# Side-chain edits in a minibinder against a bacterial GIY-YIG protein

The target is a bacterial GIY-YIG domain-containing protein. Its binding site combines a stretch of strand with several helices and loops, mixing aromatic and aliphatic side chains with charged ones.

Target sequence: MSYLVYILKCSDNSYYVGITNNVEKRVWEHNQGIVRGYTFKRKPVRLVYFQEFKDVNEAIAFEKQLKGWRRVKKEALINKNIDKLKKLTKGYNSHPSSSSG

Starting minibinder, 77 residues: QLLNLSDDDMLRLFRRNFERTLRTVDREVDDYARRVAANGGSTEASPGELSEEVMQFFRNVRAKHRRYVERLRREAQ

The two are predicted to dock like this:
Amino acid sequence: MSYLVYILKCSDNSYYVGITNNVEKRVWEHNQGIVRGYTFKRKPVRLVYFQEFKDVNEAIAFEKQLKGWRRVKKEALINKNIDKLKKLTKGYNSHPSSSSG
Amino acid sequence: QLLNLSDDDMLRLFRRNFERTLRTVDREVDDYARRVAANGGSTEASPGELSEEVMQFFRNVRAKHRRYVERLRREAQ
Repeated sequence: MSYLVYILKCSDNSYYVGITNNVEKRVWEHNQGIVRGYTFKRKPVRLVYFQEFKDVNEAIAFEKQLKGWRRVKKEALINKNIDKLKKLTKGYNSHPSSSSG
Repeated sequence: QLLNLSDDDMLRLFRRNFERTLRTVDREVDDYARRVAANGGSTEASPGELSEEVMQFFRNVRAKHRRYVERLRREAQ
């Protein structure tokens, strides 16, 4: 069984991150209003990224981290701009504002 | 097992799964072409079937993938 982590661009230009084993069906479900939560009020949505994983634990971990990425990191990943993504991960975005809590 | 990934881990996982993702895209594009041919050229899709919008996204992913692989091959000469 394959696991796909995907990004949708919502009608308000925000991004939604999810995991599924069938990305086409999942996108259809979001657009039909079957999926409760974030995208329900932000239809229609468009698929803008996916990545397939063999290992479900890797997929879950990837999804969790990706949900927490700032918009600029998500966009670098979507556009496959590896050089920009490396810059964004190597210290330019090290911000001490995160608190323990 | 991996509950908290670093940004470096994310880059490693992205690269590790790159070829798998390309194989899936190739398969989905081929499956779509067969379905359209079976439907007399119609791109209308049932629920859960690949739509033309998603297919165009898959074709764009494939094109970017091939360019990236070509760049890597040139750099490795």

The binder's first helix runs past target Phe62 and Trp69 and along the strand around target Gln51, while its second helix meets target Leu47 to Phe50. All structures here are computed, and the effects on binding are inferred from them rather than measured. Each step makes one edit to the template, meaning the best binder so far.

## Step 1: p.Phe14Leu

There is reason to expect that p.Phe14Leu makes binding neither stronger nor weaker. In the first helix, Phe14 lies against target Leu77 and Ile82 and has a backbone hydrogen bond to target Gln51. Leucine instead packs with target Gln51, Phe62 and Leu77, apparently an even exchange. The template keeps phenylalanine.

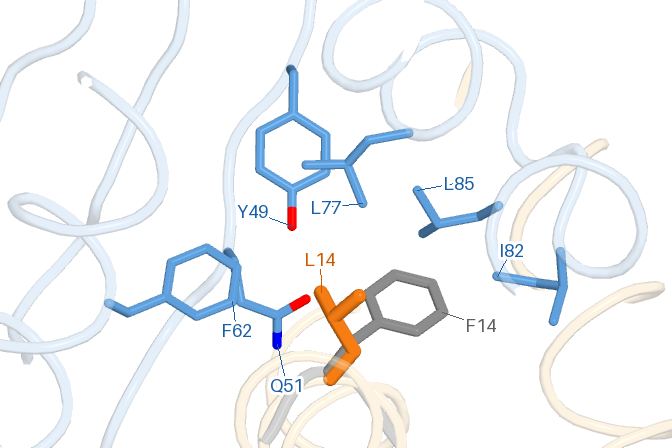
The p.Phe14Leu edit, with the old side chain in gray, the new one in orange, and target residues including Gln51, Phe62, Leu77 and Ile82 in blue. Only one of the repeated predictions is pictured each time, with dashes for its possible hydrogen bonds; the text follows the consensus of the predictions, so the two can differ.

## Step 2: p.Glu28Ile

The modeled complex suggests that p.Glu28Ile tightens binding. Glu28, in the first helix, has no stable partner, whereas isoleucine rests against target Glu24. Binder Phe58 also gains target Val23, while binder Arg20 leaves target Lys54. A nonpolar side chain plausibly adds packing and removes repulsion between two acids. The edit enters the template.

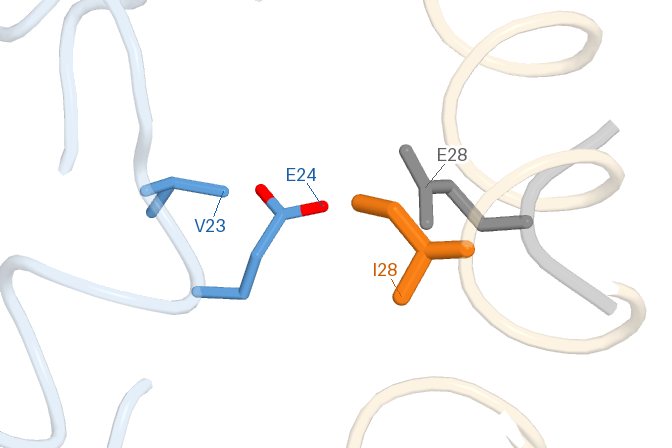
The p.Glu28Ile edit beside target Val23 and Glu24.

## Step 3: p.Leu2Val

For p.Leu2Val, predicted binding stays level. Leu2, in the binder's N-terminal loop, touches target Glu58, but the shorter valine finds no lasting contact. That interaction therefore seems to contribute little, and the template retains leucine.

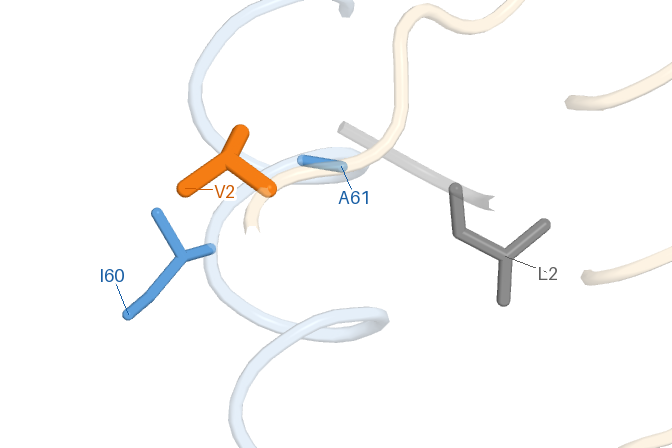
The p.Leu2Val edit near target Ile60 and Ala61, with the old binder laid onto the new pose.

## Step 4: p.Asn4Asp

Binding is expected to be about the same with p.Asn4Asp. The loop asparagine only grazes target Lys64, while aspartate forms a salt bridge with it, and binder Arg20 regains target Lys54. The new charge pair may do little more than repay the cost of displacing water. The edit is not kept.

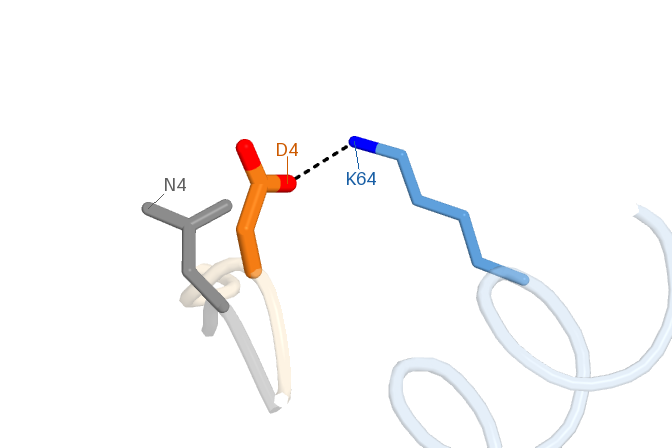
The p.Asn4Asp edit beside target Lys64.

## Step 5: p.Glu49Asp

The model suggests that p.Glu49Asp leaves binding essentially unchanged. Either acid at this loop position merely brushes target Trp28, so shortening the side chain probably has little to disturb. Elsewhere, binder Arg20 settles against target Lys54, which adds packing but brings two positive charges together. Glu49 stays.

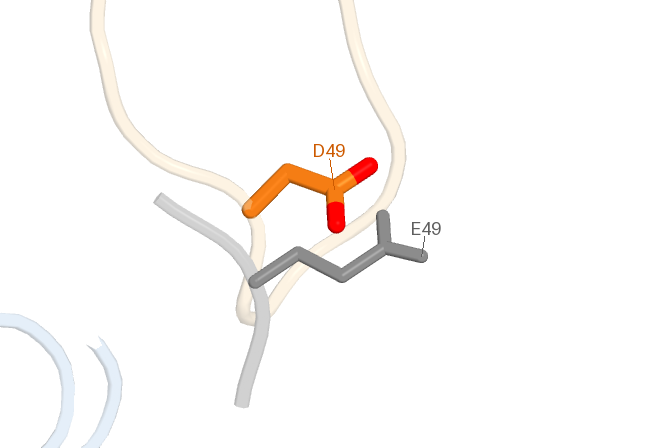
The p.Glu49Asp edit, with no target residue close enough to be drawn.

## Step 6: p.Asp8Ala

With p.Asp8Ala, computed binding moves in neither direction. Asp8, in the first helix, pairs with target Lys90 in the starting complex but only skims target Thr89 in the current template. Alanine has no regular partner. The carboxylate appears dispensable, although the template remains as it is.

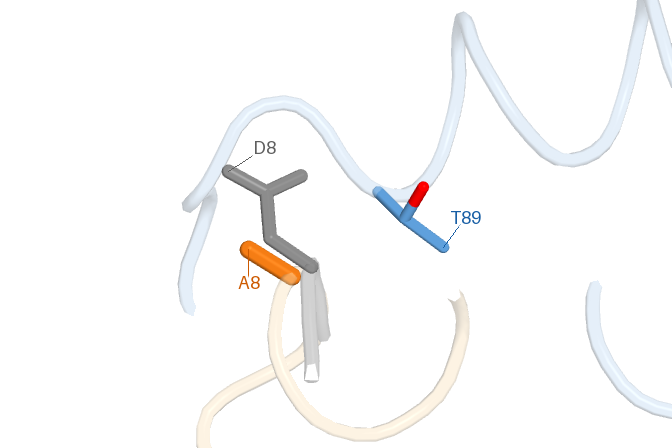
The p.Asp8Ala edit near target Thr89.

## Step 7: p.Val54Glu

There is reason to expect stronger binding from p.Val54Glu. In the second helix, both valine and glutamate make only marginal contact with target Val27, and the one gain is packing between binder Arg20 and target Lys54. That gain also accompanies neutral edits, so the contacts do not explain the result. Glu54 joins Ile28 in the template.

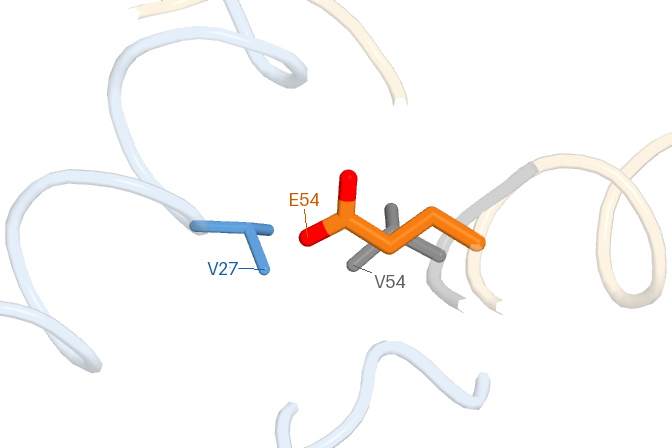
The p.Val54Glu edit near target Val27.

## Step 8: p.Asp7Asn

The modeled complex suggests that p.Asp7Asn loosens binding. Early in the first helix, Asp7 hydrogen-bonds to target Gln65 and Trp69, forms a salt bridge with target Lys73, and lies against target Thr89 and Tyr92. Asparagine preserves only the threonine contact, and binder Thr24 also loses target Phe50. Because the amide is similar in size, the missing charge is the likely cause. The template keeps Asp7.

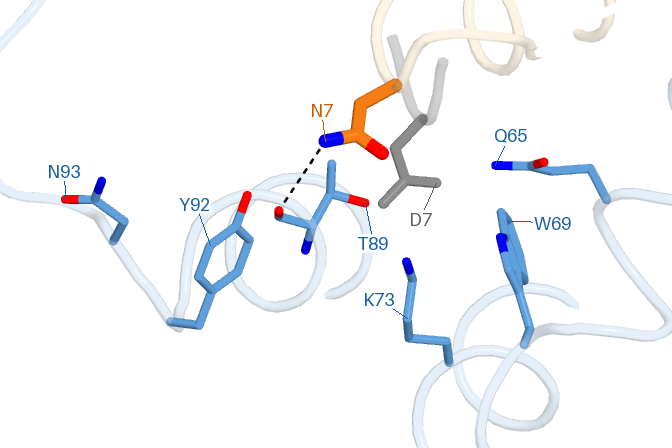
The p.Asp7Asn edit among target Gln65, Trp69, Lys73, Thr89 and Tyr92.

## Step 9: p.Arg15Lys

For p.Arg15Lys, the predicted trend in binding is flat. Arg15, in the first helix, sits near the like charge of target Lys86, while lysine makes no persistent contact. Binder Asp7 gains packing with target Trp69, but binder Tyr68 loses target Ile82, and these shifts may cancel. Arginine stays.

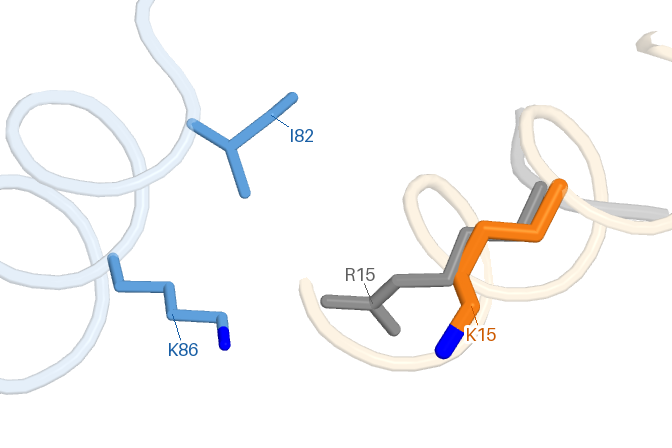
The p.Arg15Lys edit near target Ile82 and Lys86.

## Step 10: p.Ile28Arg

Weaker binding is expected from p.Ile28Arg. Arginine still lies against target Glu24 and even adds a salt bridge to it. Since isoleucine outperforms both an acid and a base here, the position seems to reward compact nonpolar packing more than charge pairing, perhaps because a long charged side chain is costly to immobilize and strip of water. Ile28 remains.

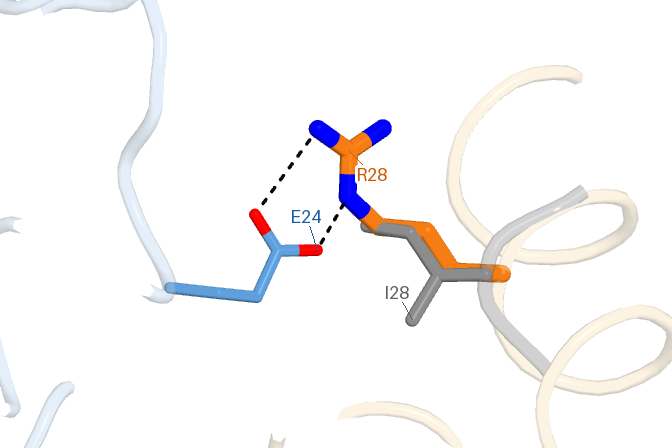
The p.Ile28Arg edit beside target Glu24.

## Step 11: p.Leu13Tyr

In the model, p.Leu13Tyr loosens binding relative to the template. From the first helix, both side chains meet target Phe53, Glu58 and Phe62, so the contacts alone do not explain the loss. The larger ring and its hydroxyl may fit this partly aromatic patch less comfortably. The template keeps leucine.

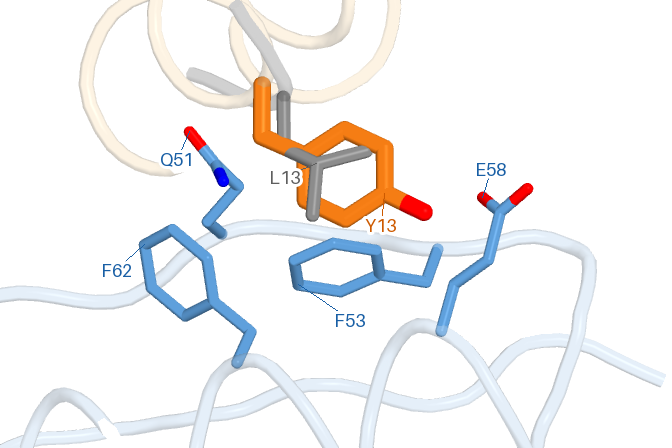
The p.Leu13Tyr edit among target Gln51, Phe53, Glu58 and Phe62.

## Step 12: p.Lys64Gln

Predicted binding holds steady with p.Lys64Gln. The binder's Lys64, in the second helix, lightly touches target Ile78, Asn79 and Lys80, and glutamine grazes only the last of these. Binder Thr24 also leaves target Phe50. The positive charge seems unimportant in this template, and the edit is not carried forward.

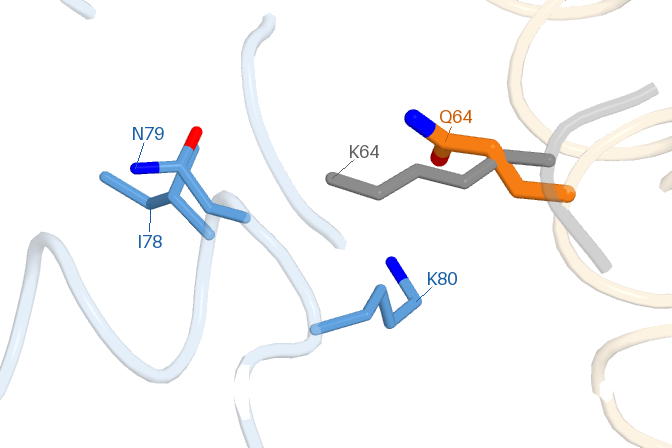
The p.Lys64Gln edit near target Ile78, Asn79 and Lys80.

## Step 13: p.Thr21His

There is reason to expect that p.Thr21His makes binding far weaker. Thr21, in the first helix, rests on target Phe50 and hydrogen-bonds to target Gln51 and the backbone of target Glu52. Histidine keeps the packing but bonds instead to the backbone of target Phe50 and to target Lys80. Binder Leu5 loses packing with target Gln65, and binder Arg20 with target Phe53 and Lys54. The ring probably cannot reproduce the close fit of a small hydroxyl-bearing residue against the strand. Thr21 stays.

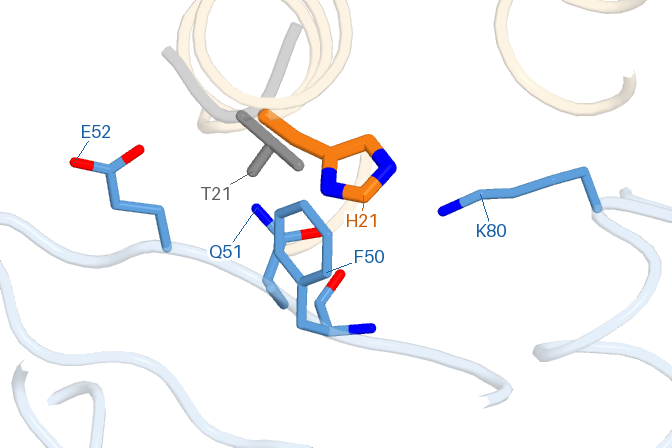
The p.Thr21His edit among target Phe50, Gln51, Glu52 and Lys80.

## Step 14: p.Met10Val

The modeled complex points to looser binding with p.Met10Val. Met10 extends from the first helix to target Phe62, Gln65, Leu66 and Trp69. Valine misses the leucine, while binder Leu5 and Thr24 lose packing with target Gln65 and Phe50, respectively. A short, branched side chain probably underfills this hydrophobic patch, and valine is also less suited to helices. Methionine is retained.

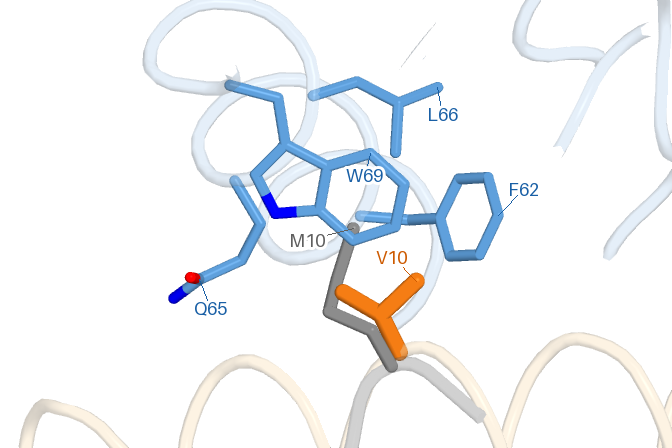
The p.Met10Val edit among target Phe62, Gln65, Leu66 and Trp69.

## Step 15: p.Leu5Lys

For p.Leu5Lys, the predicted direction of binding is downward. The loop residue Leu5 lies against target Ala61, Phe62 and Gln65, with a backbone hydrogen bond to the glutamine. Lysine holds none of these contacts. Binder Asp7 also loses its bond to target Gln65, and binder Leu13 and Arg20 leave target Phe53, suggesting a disturbance that spreads into the first helix. Leucine stays.

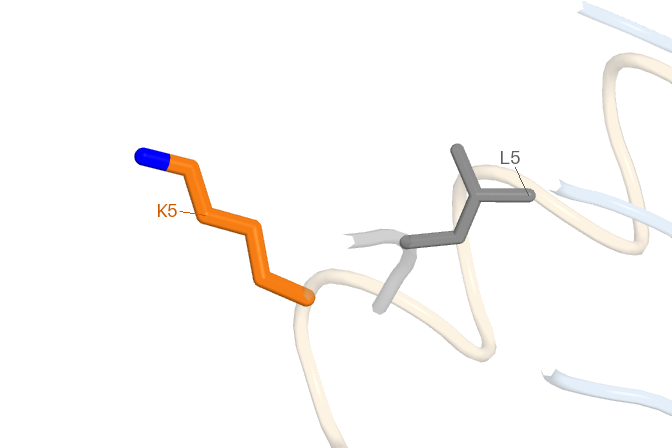
The p.Leu5Lys edit, with the old binder laid onto the new pose and no target residue close enough to be drawn.

## Step 16: p.Leu5Ala

Binding is expected to be neither stronger nor weaker with p.Leu5Ala. Alanine also gives up leucine's contacts, and binder Leu13 again leaves target Phe53, so those losses cannot alone account for the lysine result. Lysine's charge, or the accompanying loss of binder Asp7's hydrogen bond, is a likelier explanation. The template is unchanged.

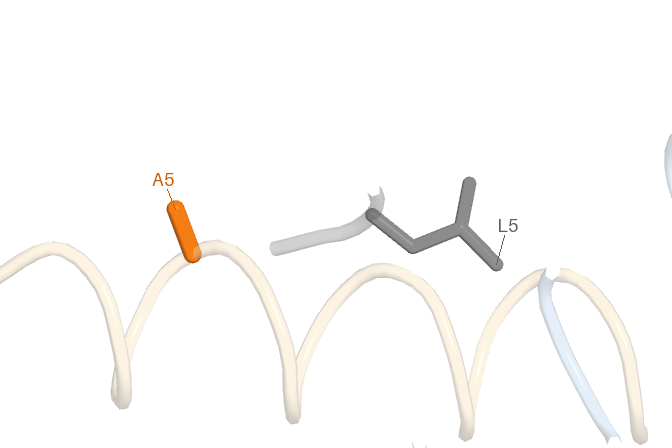
The p.Leu5Ala edit, with the old binder superposed on the new pose and no target residue within drawing range.

## Step 17: p.Asp7Gln

The model suggests that p.Asp7Gln loosens binding. Glutamine forfeits aspartate's polar network and just reaches target Lys90. Binder Leu5 loses its backbone bond to target Gln65, and binder Met10 leaves target Gln65 and Leu66, although binder Phe14 gains target Phe62. Both neutral amides thus fall short, which supports a need for the carboxylate. Asp7 remains.

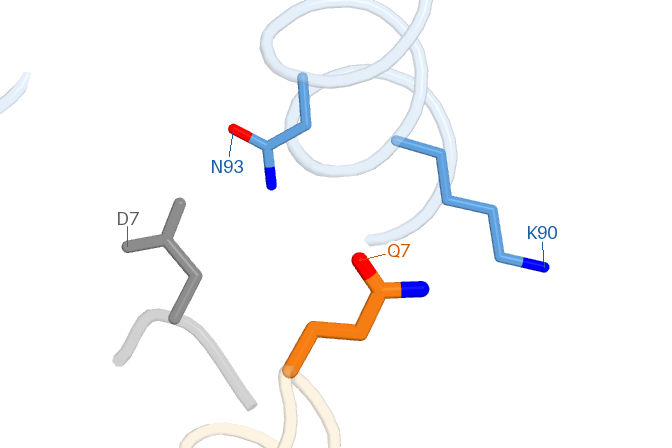
The p.Asp7Gln edit near target Lys90 and Asn93, with the old binder laid onto the new pose.

## Step 18: p.Phe18Ala

For p.Phe18Ala, the predicted direction of binding is sharply upward. Phe18, in the first helix, scarcely meets target Gln51, and alanine has no stable contact of its own. Elsewhere, binder Asn17 gains a hydrogen bond to target Gln51, and binder Asp7 and Leu50 gain packing with target Trp69 and Val27, respectively. Packing is lost between binder Leu5 and target Gln65, and between binder Asn17 and Arg20 and target Phe53. Removing a bulky, little-used ring may let the helix settle better against the strand. The edit enters the template.

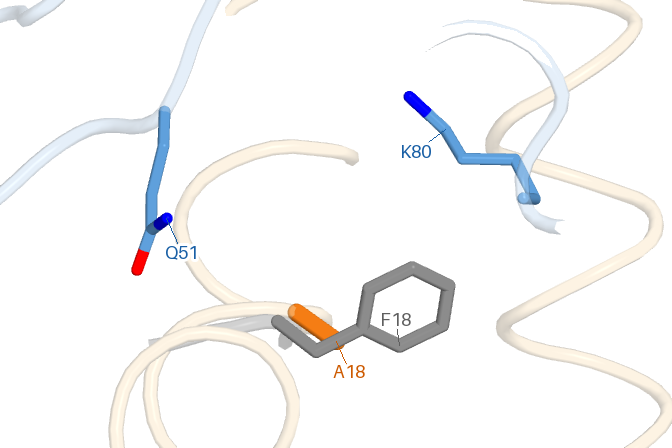
The p.Phe18Ala edit near target Gln51 and Lys80.

## Step 19: p.Phe14Met

Little change in binding is expected from p.Phe14Met. Phe14 now lies among target Tyr49, Leu77, Lys80 and Ile82, whereas methionine meets target Phe62 and Leu77. Nearby, binder Asn17 exchanges its contacts with target Gln51 for a backbone hydrogen bond and gains target Glu52 and Phe53, while binder Thr21 loses packing with the same glutamine. As with leucine, another sizeable hydrophobic residue seems adequate. Phenylalanine stays.

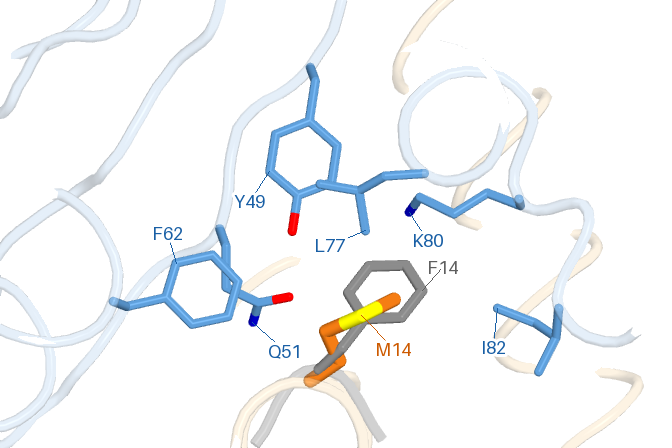
The p.Phe14Met edit among target Tyr49, Phe62, Leu77, Lys80 and Ile82.

## The design with p.Glu28Ile, p.Val54Glu and p.Phe18Ala

The best design in the series carries these three edits and is predicted to bind far better than the start. In its confidently modeled interface, binder Glu54 hydrogen-bonds to target Asn31, a contact not seen when that edit first enters.

Final sequence: QLLNLSDDDMLRLFRRNAERTLRTVDRIVDDYARRVAANGGSTEASPGELSEEEMQFFRNVRAKHRRYVERLRREAQ

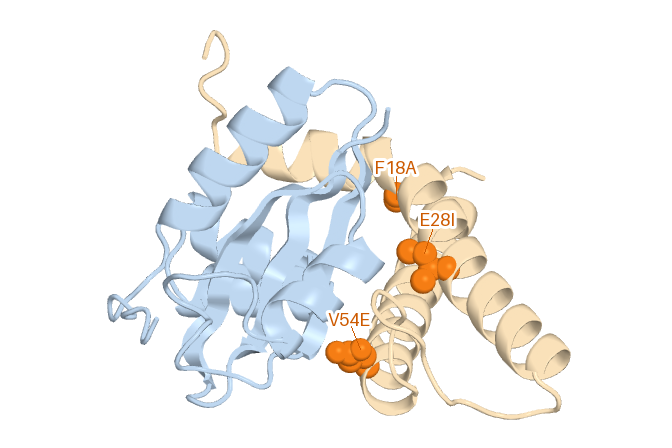
The whole final complex, with the target in pale blue, the binder in pale orange, and the side chains that differ from the start as orange spheres.

## What the target wants from a binder

The predictions favor an interface carried largely by the binder's first helix. Position 7 calls for aspartate to engage target Gln65, Trp69 and Lys73, and position 21 for a small hydrogen-bonding residue such as threonine against the target strand. Between them, the models prefer a long hydrophobic side chain at 10 and leucine over tyrosine at 13, while 14 accepts phenylalanine, leucine or methionine. They also favor alanine at 18, nonpolar isoleucine at 28 and glutamate at 54. Binder Leu50, Phe58 and Val61 supply further packing, although no edit tests them.

The predictions argue against neutral amides at binder position 7, a short branched residue at 10, bulky rings at 18 or 21, lysine at 5, and either charge at 28. Neither salt bridge introduced in this series improves predicted binding, whereas the largest gain comes from trimming a side chain that hardly contacts the target.